# Side-chain swaps in a minibinder against UPF0235 protein HQN60_08610

The target is the UPF0235 protein HQN60_08610 from Deefgea, or possibly one domain of it. The site spans one face of a helix, a nearby strand and the loop after that strand. The binder is a helical protein of 85 residues. All structures and outcomes described here are computed predictions, unverified by experiment.

Target sequence: MAHNRWFTQNGTTLTLRLHVQASGKKTECIGYYGDALKIRVATPPVSHKMNVCLVTWLADQFGVRPQQVGLNSGENSQNKVFTITGSKVSPEKLNPA

Starting binder: MRLTRRERREIREILEIEFNMIWNAVQRRRENGPNEDDEFANRIYEIVKSKESLRRYFLKKFGDDIDEELLDEKIDRFYRRLRAQ

Structure prediction before any mutation:
Amino acid sequence: MAHNRWFTQNGTTLTLRLHVQASGKKTECIGYYGDALKIRVATPPVSHKMNVCLVTWLADQFGVRPQQVGLNSGENSQNKVFTITGSKVSPEKLNPA
Amino acid sequence: MRLTRRERREIREILEIEFNMIWNAVQRRRENGPNEDDEFANRIYEIVKSKESLRRYFLKKFGDDIDEELLDEKIDRFYRRLRAQ
Repeated sequence: MAHNRWFTQNGTTLTLRLHVQASGKKTECIGYYGDALKIRVATPPVSHKMNVCLVTWLADQFGVRPQQVGLNSGENSQNKVFTITGSKVSPEKLNPA
Repeated sequence: MRLTRRERREIREILEIEFNMIWNAVQRRRENGPNEDDEFANRIYEIVKSKESLRRYFLKKFGDDIDEELLDEKIDRFYRRLRAQ
């Protein structure tokens, strides 16, 4: 398997590179897309809820409050960058099997 | 289309998260200045320079699914908070 580093860490801040798809019954990690983690998001296609769903899901996955999740780029793109502050959860737990 | 009570509550929760993202983006921009790796914060900082621009941003994002009275309430709170800094 090719080395894929979809996240970086600087102190207590994680930076996550994500490639997202709408159109699932549940939000789940489904693979890699270049240097990004590929995520299917449980939301209708073409939905203004995508980023809110991602913030909520990431907060749950990393055991933080939604306020600790920041969107840094890709508001209207499938290719998004988020930051997580103050989590002790390893991002490697999300790596696809 | 008229929103149900459940839909209105759902929109309130969504707007709370949206305004938190915008607030945090403004704080990051103020602390760090322009940052190529944070295009959202750079763009949001320009958008929040006027109440009209921020309102237009949300109306465009939500289209017909927005409760405008609730939106204006959140916008007023956002600027009161911003002015208190």

Initially, binder helix 1 lies against target K49, V52 and V55, helix 2 meets the strand around target N72, and helix 3 reaches target H48 and E75. Each design is built from, and compared with, the best design so far, called the parent.

## 1. M21I

Introduced into helix 1, M21I gives a much lower predicted affinity. Both side chains touch target V55, although binder D65 loses contact with target H48. Branched isoleucine may fit less well than flexible methionine, but the contacts do not explain so large a drop. The parent is retained.

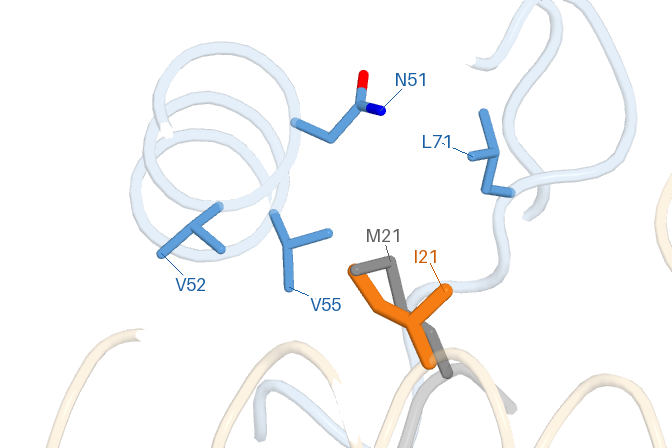
M21I with target N51, V52, V55 and L71; in close-ups the old side chain is gray, the new one orange and target residues blue. Throughout, dashed lines are the polar contacts of just the one model drawn; the description keeps to bonds found in a majority of the models.

## 2. E18Y

The prediction for E18Y, in helix 1, is enhanced binding. Glutamate touches only target V52, whereas tyrosine lies against H48 and V52 and hydrogen bonds to N51 and E75. The ring probably suits this partly nonpolar surface, while its hydroxyl links the target's helix and loop. Nearby, binder M21 gains target L71 and binder K61 gains target H48, though a few other contacts lapse. This design becomes the parent.

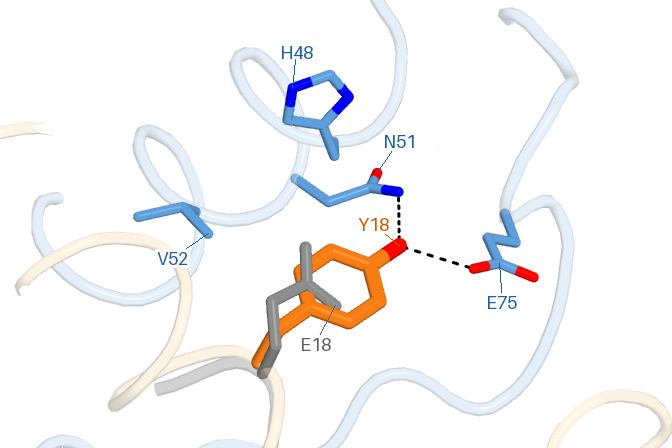
E18Y with target H48, N51, V52 and E75.

## 3. K61M

Helix 3 is altered by K61M, and the modelled grip on the target stays about as it was. Methionine still rests on target H48 but gives up lysine's backbone hydrogen bond to it and the salt bridge with target E75. Those polar contacts apparently add little net benefit. The swap is not kept.

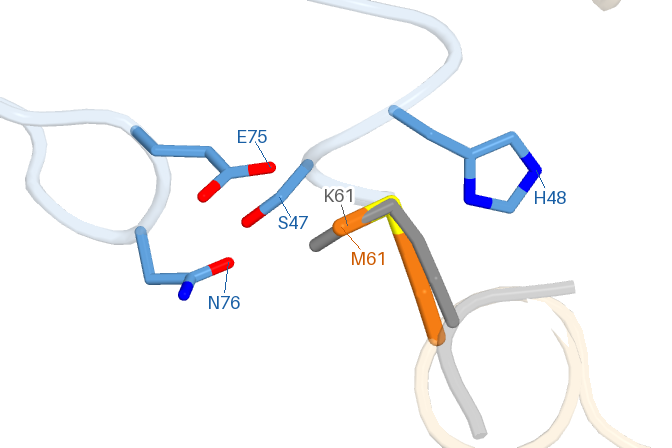
K61M with target S47, H48, E75 and N76.

## 4. Y18F, R28Q and F62Y

If tested, Y18F with R28Q and F62Y should come out far behind the parent. No reliable pose is obtained, so the new contacts are unknown. The swaps remove the hydroxyl that bonds to target N51 and E75, shorten the side chain reaching the target L71 backbone, and add a hydroxyl to the ring against target H48. Any could be responsible, and none is kept.

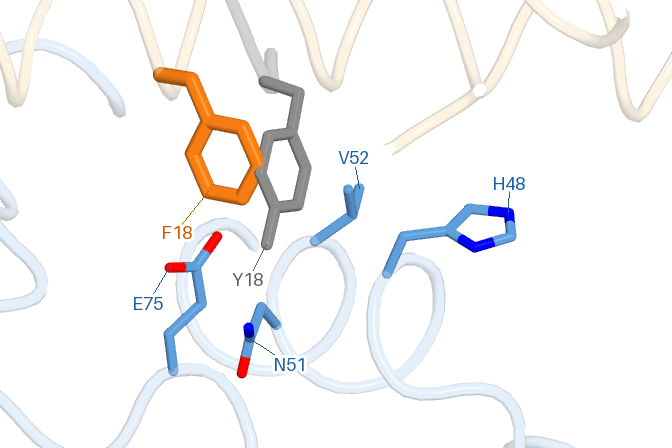
Y18F with target H48, N51, V52 and E75.

## 5. R43I, Y57V and F62L

With R43I in helix 2 and Y57V and F62L in helix 3, the binder is predicted to underperform the parent. Binder R43 and Y57 make a salt bridge and a hydrogen bond, respectively, with target E75; their nonpolar replacements have no persistent target contact. Binder L62 still touches target H48. Depriving the carboxylate of two partners is a plausible, though not isolated, cause. The parent stands.

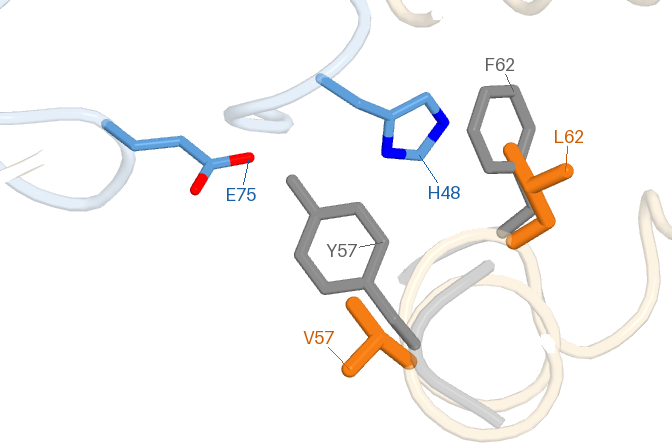
F62L and Y57V with target H48 and E75.

## 6. E13F, E36P and K61M

Introduced together, E13F, E36P and K61M give an improved predicted affinity. In helix 1, phenylalanine covers target V52 and T56, where glutamate has no lasting contact. Loop position 36 stays off the target, and M61 keeps only its packing against target H48. Binder E10 also pairs with target K49, and binder I14 reaches target H48. Since K61M alone is neutral, added nonpolar burial or a proline-stiffened loop may account for the gain. All three swaps pass into the new parent.

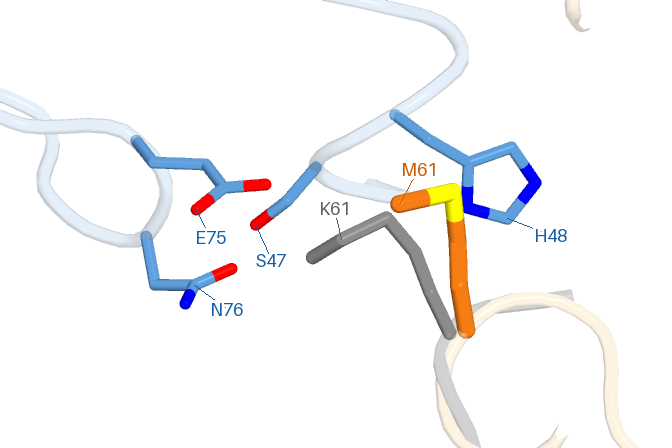
K61M with target S47, H48, E75 and N76.

## 7. Y18F, D38N and E39A

For Y18F with D38N and E39A, the prediction is greatly reduced binding. Binder F18 still meets target H48 and V52 but cannot hydrogen bond to N51 or E75. In the binder loop, N38 touches target N72 without aspartate's hydrogen bond, while A39 preserves the backbone pairing with N72. Binder R28 also releases target L71. The missing hydrogen bonds probably matter, though their shares cannot be separated. The swaps are dropped.

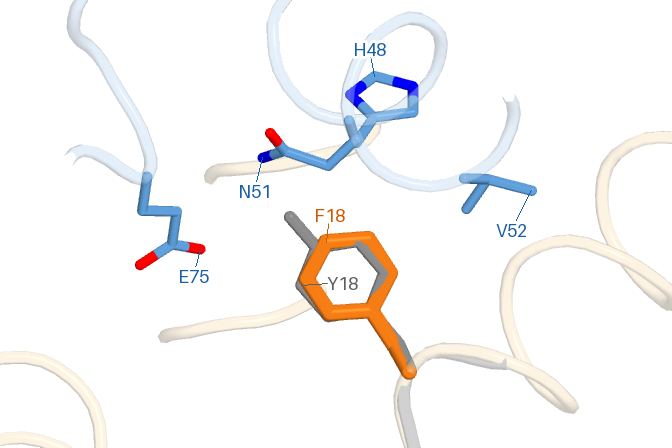
Y18F with target H48, N51, V52 and E75.

## 8. D38R

The loop before helix 2 is altered by D38R, and the modelled grip loosens sharply. Aspartate touches and hydrogen bonds to target N72; arginine finds no stable partner. The binder shifts, breaking the bond from its Y18 to target E75 and the salt bridge from its E10 to target K49. A short hydrogen-bond acceptor here seems to help set the pose. The parent is retained.

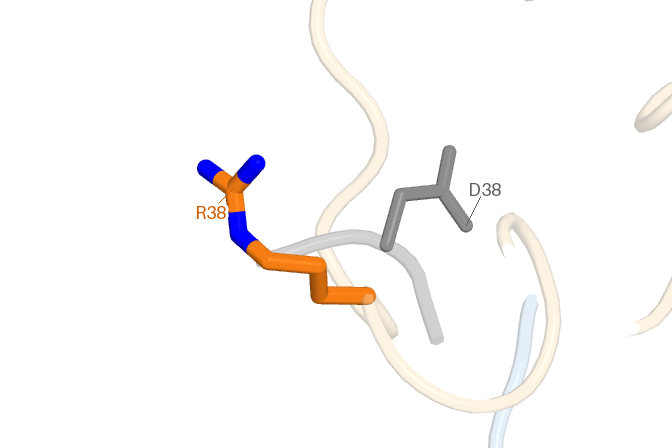
D38R, with the old binder laid onto the new pose and no target residue close enough to be drawn.

## 9. E10D, E39L and F62Y

In a test, E10D with E39L and F62Y should fall far behind the parent. The shorter binder D10 loses the salt bridge with target K49. Binder L39 keeps the backbone bond to target N72 and adds contact with S73, while binder Y62 remains against target H48. F62Y also appears in design 4, which makes it a suspect, but the contacts single out no cause. None is carried forward.

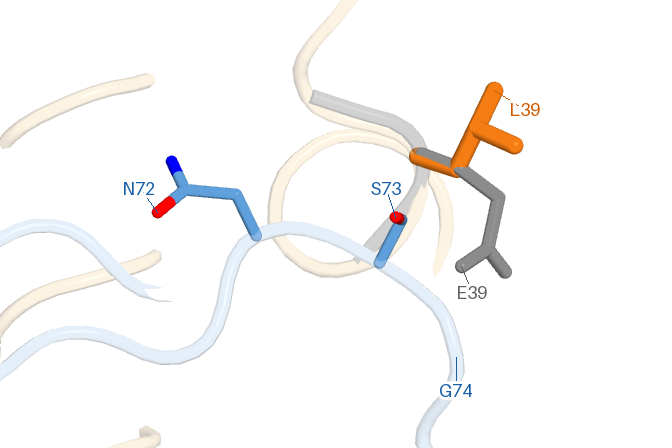
E39L with target N72, S73 and G74.

## 10. E10W, I17V and R28T

With E10W, I17V and R28T in helix 1, the binder is expected to underperform the parent by a wide margin. Tryptophan only grazes target K49, forfeiting the salt bridge, and valine still touches target V52 and V55. Threonine appears too short to replace arginine's hydrogen bond to the target L71 backbone. Losing polar anchors at both ends of the helix may explain the drop. The parent stands.

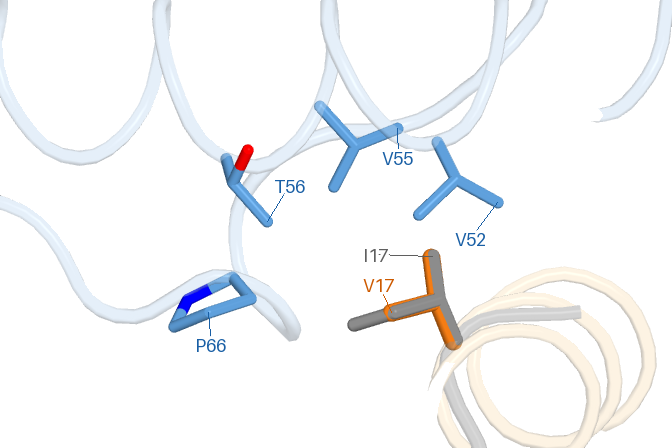
I17V with target V52, V55, T56 and P66.

## 11. I17V, Y18K and F40L

Introduced together, I17V, Y18K and F40L give a severely compromised predicted affinity. Binder V17 and L40 keep their predecessors' partners, the latter against target L71, N72 and E75. Binder K18 forms a salt bridge with target E75 but loses tyrosine's contacts with H48, N51 and V52. Charge may be a poor substitute for the ring, although the two smaller side chains could also contribute. The swaps are discarded.

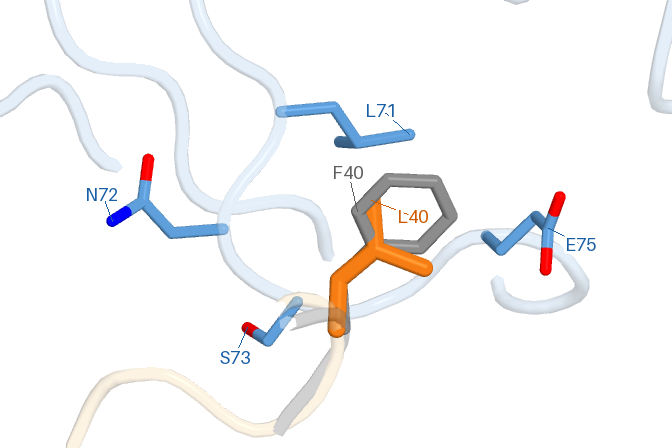
F40L with target L71, N72, S73 and E75.

## 12. M61Q

The prediction for M61Q is essentially unchanged binding. Glutamine trades methionine's packing on target H48 for a backbone hydrogen bond to it, contact with E75 and a hydrogen bond to N76. Binder D65 engages target H48 and takes over the K49 salt bridge from binder E10. Position 61 appears to accept both polar and nonpolar side chains. M61 stays.

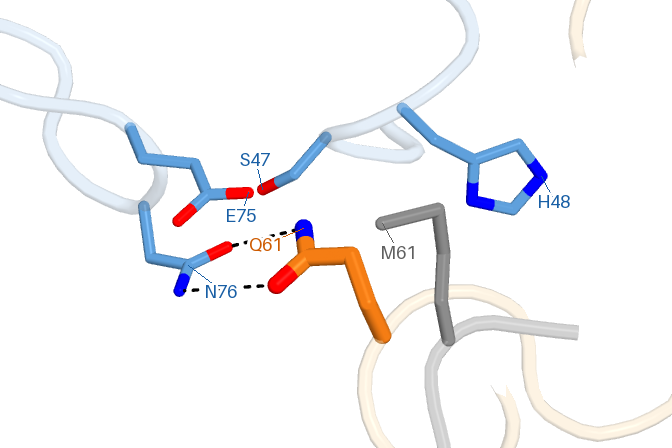
M61Q with target S47, H48, E75 and N76.

## 13. Y18N

Helix 1 is altered by Y18N, which loosens the modelled grip. Asparagine scarcely reaches target H48 and V52 and makes neither of tyrosine's hydrogen bonds. Binder E10 and I14 also lose target K49 and H48, respectively. Polarity without tyrosine's length and ring seems insufficient. Y18 is retained.

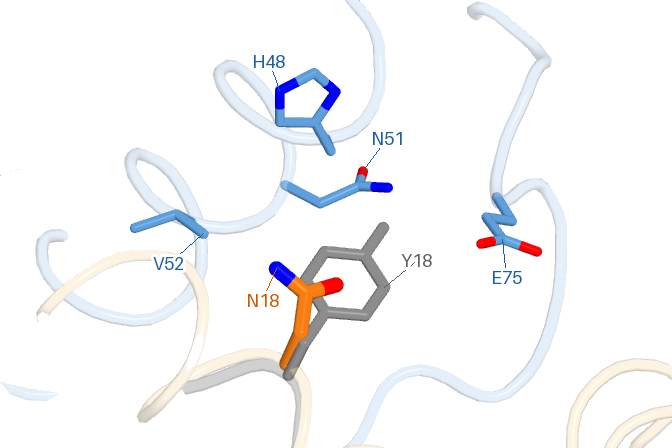
Y18N with target H48, N51, V52 and E75.

## 14. F13L

If tested, F13L should come out about level with the parent. Leucine keeps the contact with target V52 and gives up T56, suggesting that neither an aromatic ring nor the T56 contact is essential here. F13 stays.

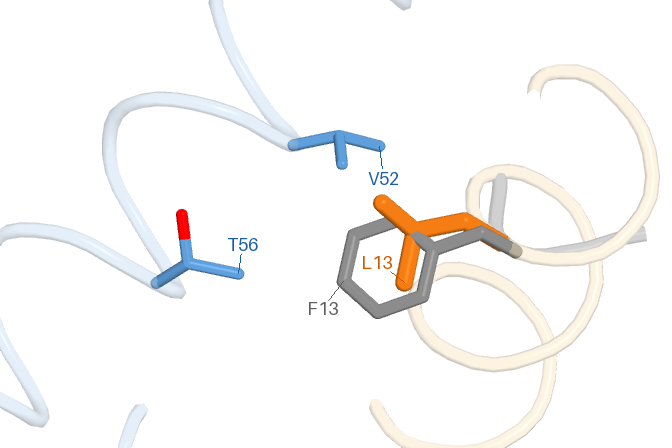
F13L with target V52 and T56.

## 15. N24S

With N24S in helix 1, the binder is predicted to roughly match the parent. The shorter serine loses asparagine's hydrogen bond to the target Q67 backbone, while binder I17 gains contact with target P66. That bond appears dispensable or readily offset. The swap is not kept.

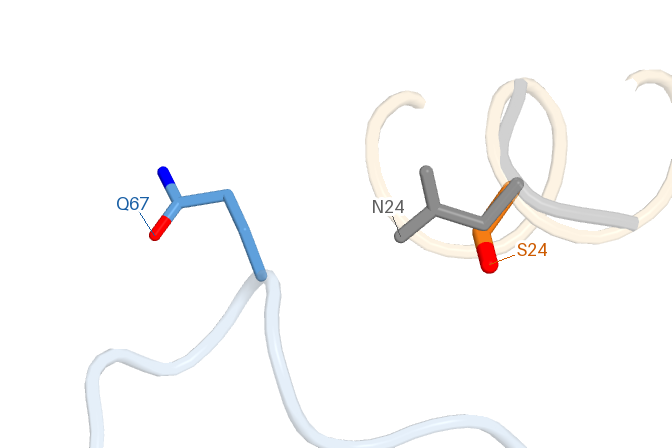
N24S with target Q67.

## 16. I14L

Introduced into helix 1, I14L largely conserves the predicted affinity. Leucine still touches target V52 but leans on K49 instead of H48, and binder I17 picks up target T56. Either aliphatic shape seems to cover this surface adequately. I14 stays.

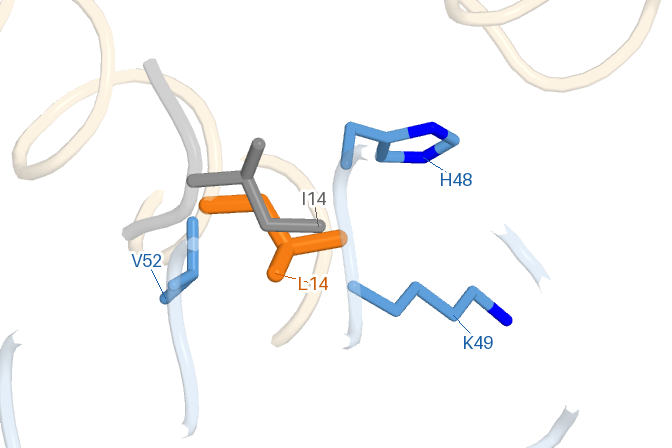
I14L with target H48, K49 and V52.

## 17. E39D

The prediction for E39D, at the start of helix 2, is no appreciable change in binding. Both residues hydrogen bond to target N72 backbone to backbone, an interaction that need not depend on side-chain length. The parent is retained.

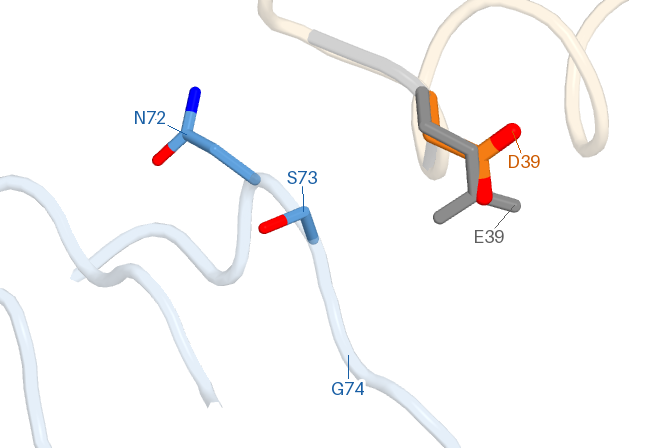
E39D with target N72, S73 and G74.

## What the predictions favor

The best design overall is design 6, carrying E13F, E18Y, E36P and K61M. Its interface is modelled with confidence, and it is predicted to bind far better than the starting binder.

Final binder: MRLTRRERREIRFILEIYFNMIWNAVQRRRENGPNPDDEFANRIYEIVKSKESLRRYFLKMFGDDIDEELLDEKIDRFYRRLRAQ

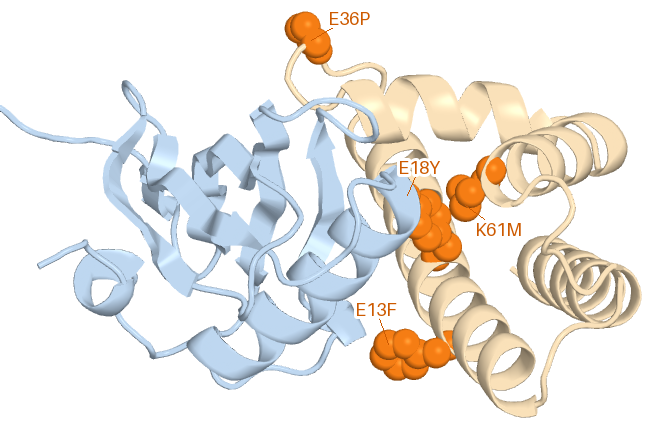
The final complex, with the target pale blue, the binder pale orange and side chains that differ from the start as orange spheres.

On the target helix, the predictions favor nonpolar cover around V52 and V55, supplied by binder positions 13, 14 and 17. Binder position 18 is best served by tyrosine, whose ring meets target H48 and V52 while its hydroxyl reaches N51 and E75. Methionine is preferred to isoleucine at binder position 21.

Along the target strand, they favor a short acceptor, binder D38, beside N72, together with backbone pairing from binder positions 39 and 40. Combined swaps suggest, less firmly, keeping binder R28 for the target L71 backbone, binder R43 and Y57 for target E75, binder F62 against target H48, and an acidic partner for target K49.

Binder positions 13, 14, 24, 39 and 61 tolerate the single swaps tried. The clearest changes to avoid are D38R, M21I and Y18N; more broadly, the predictions disfavor replacing Y18 or stripping hydrogen-bond partners from target N72 and E75.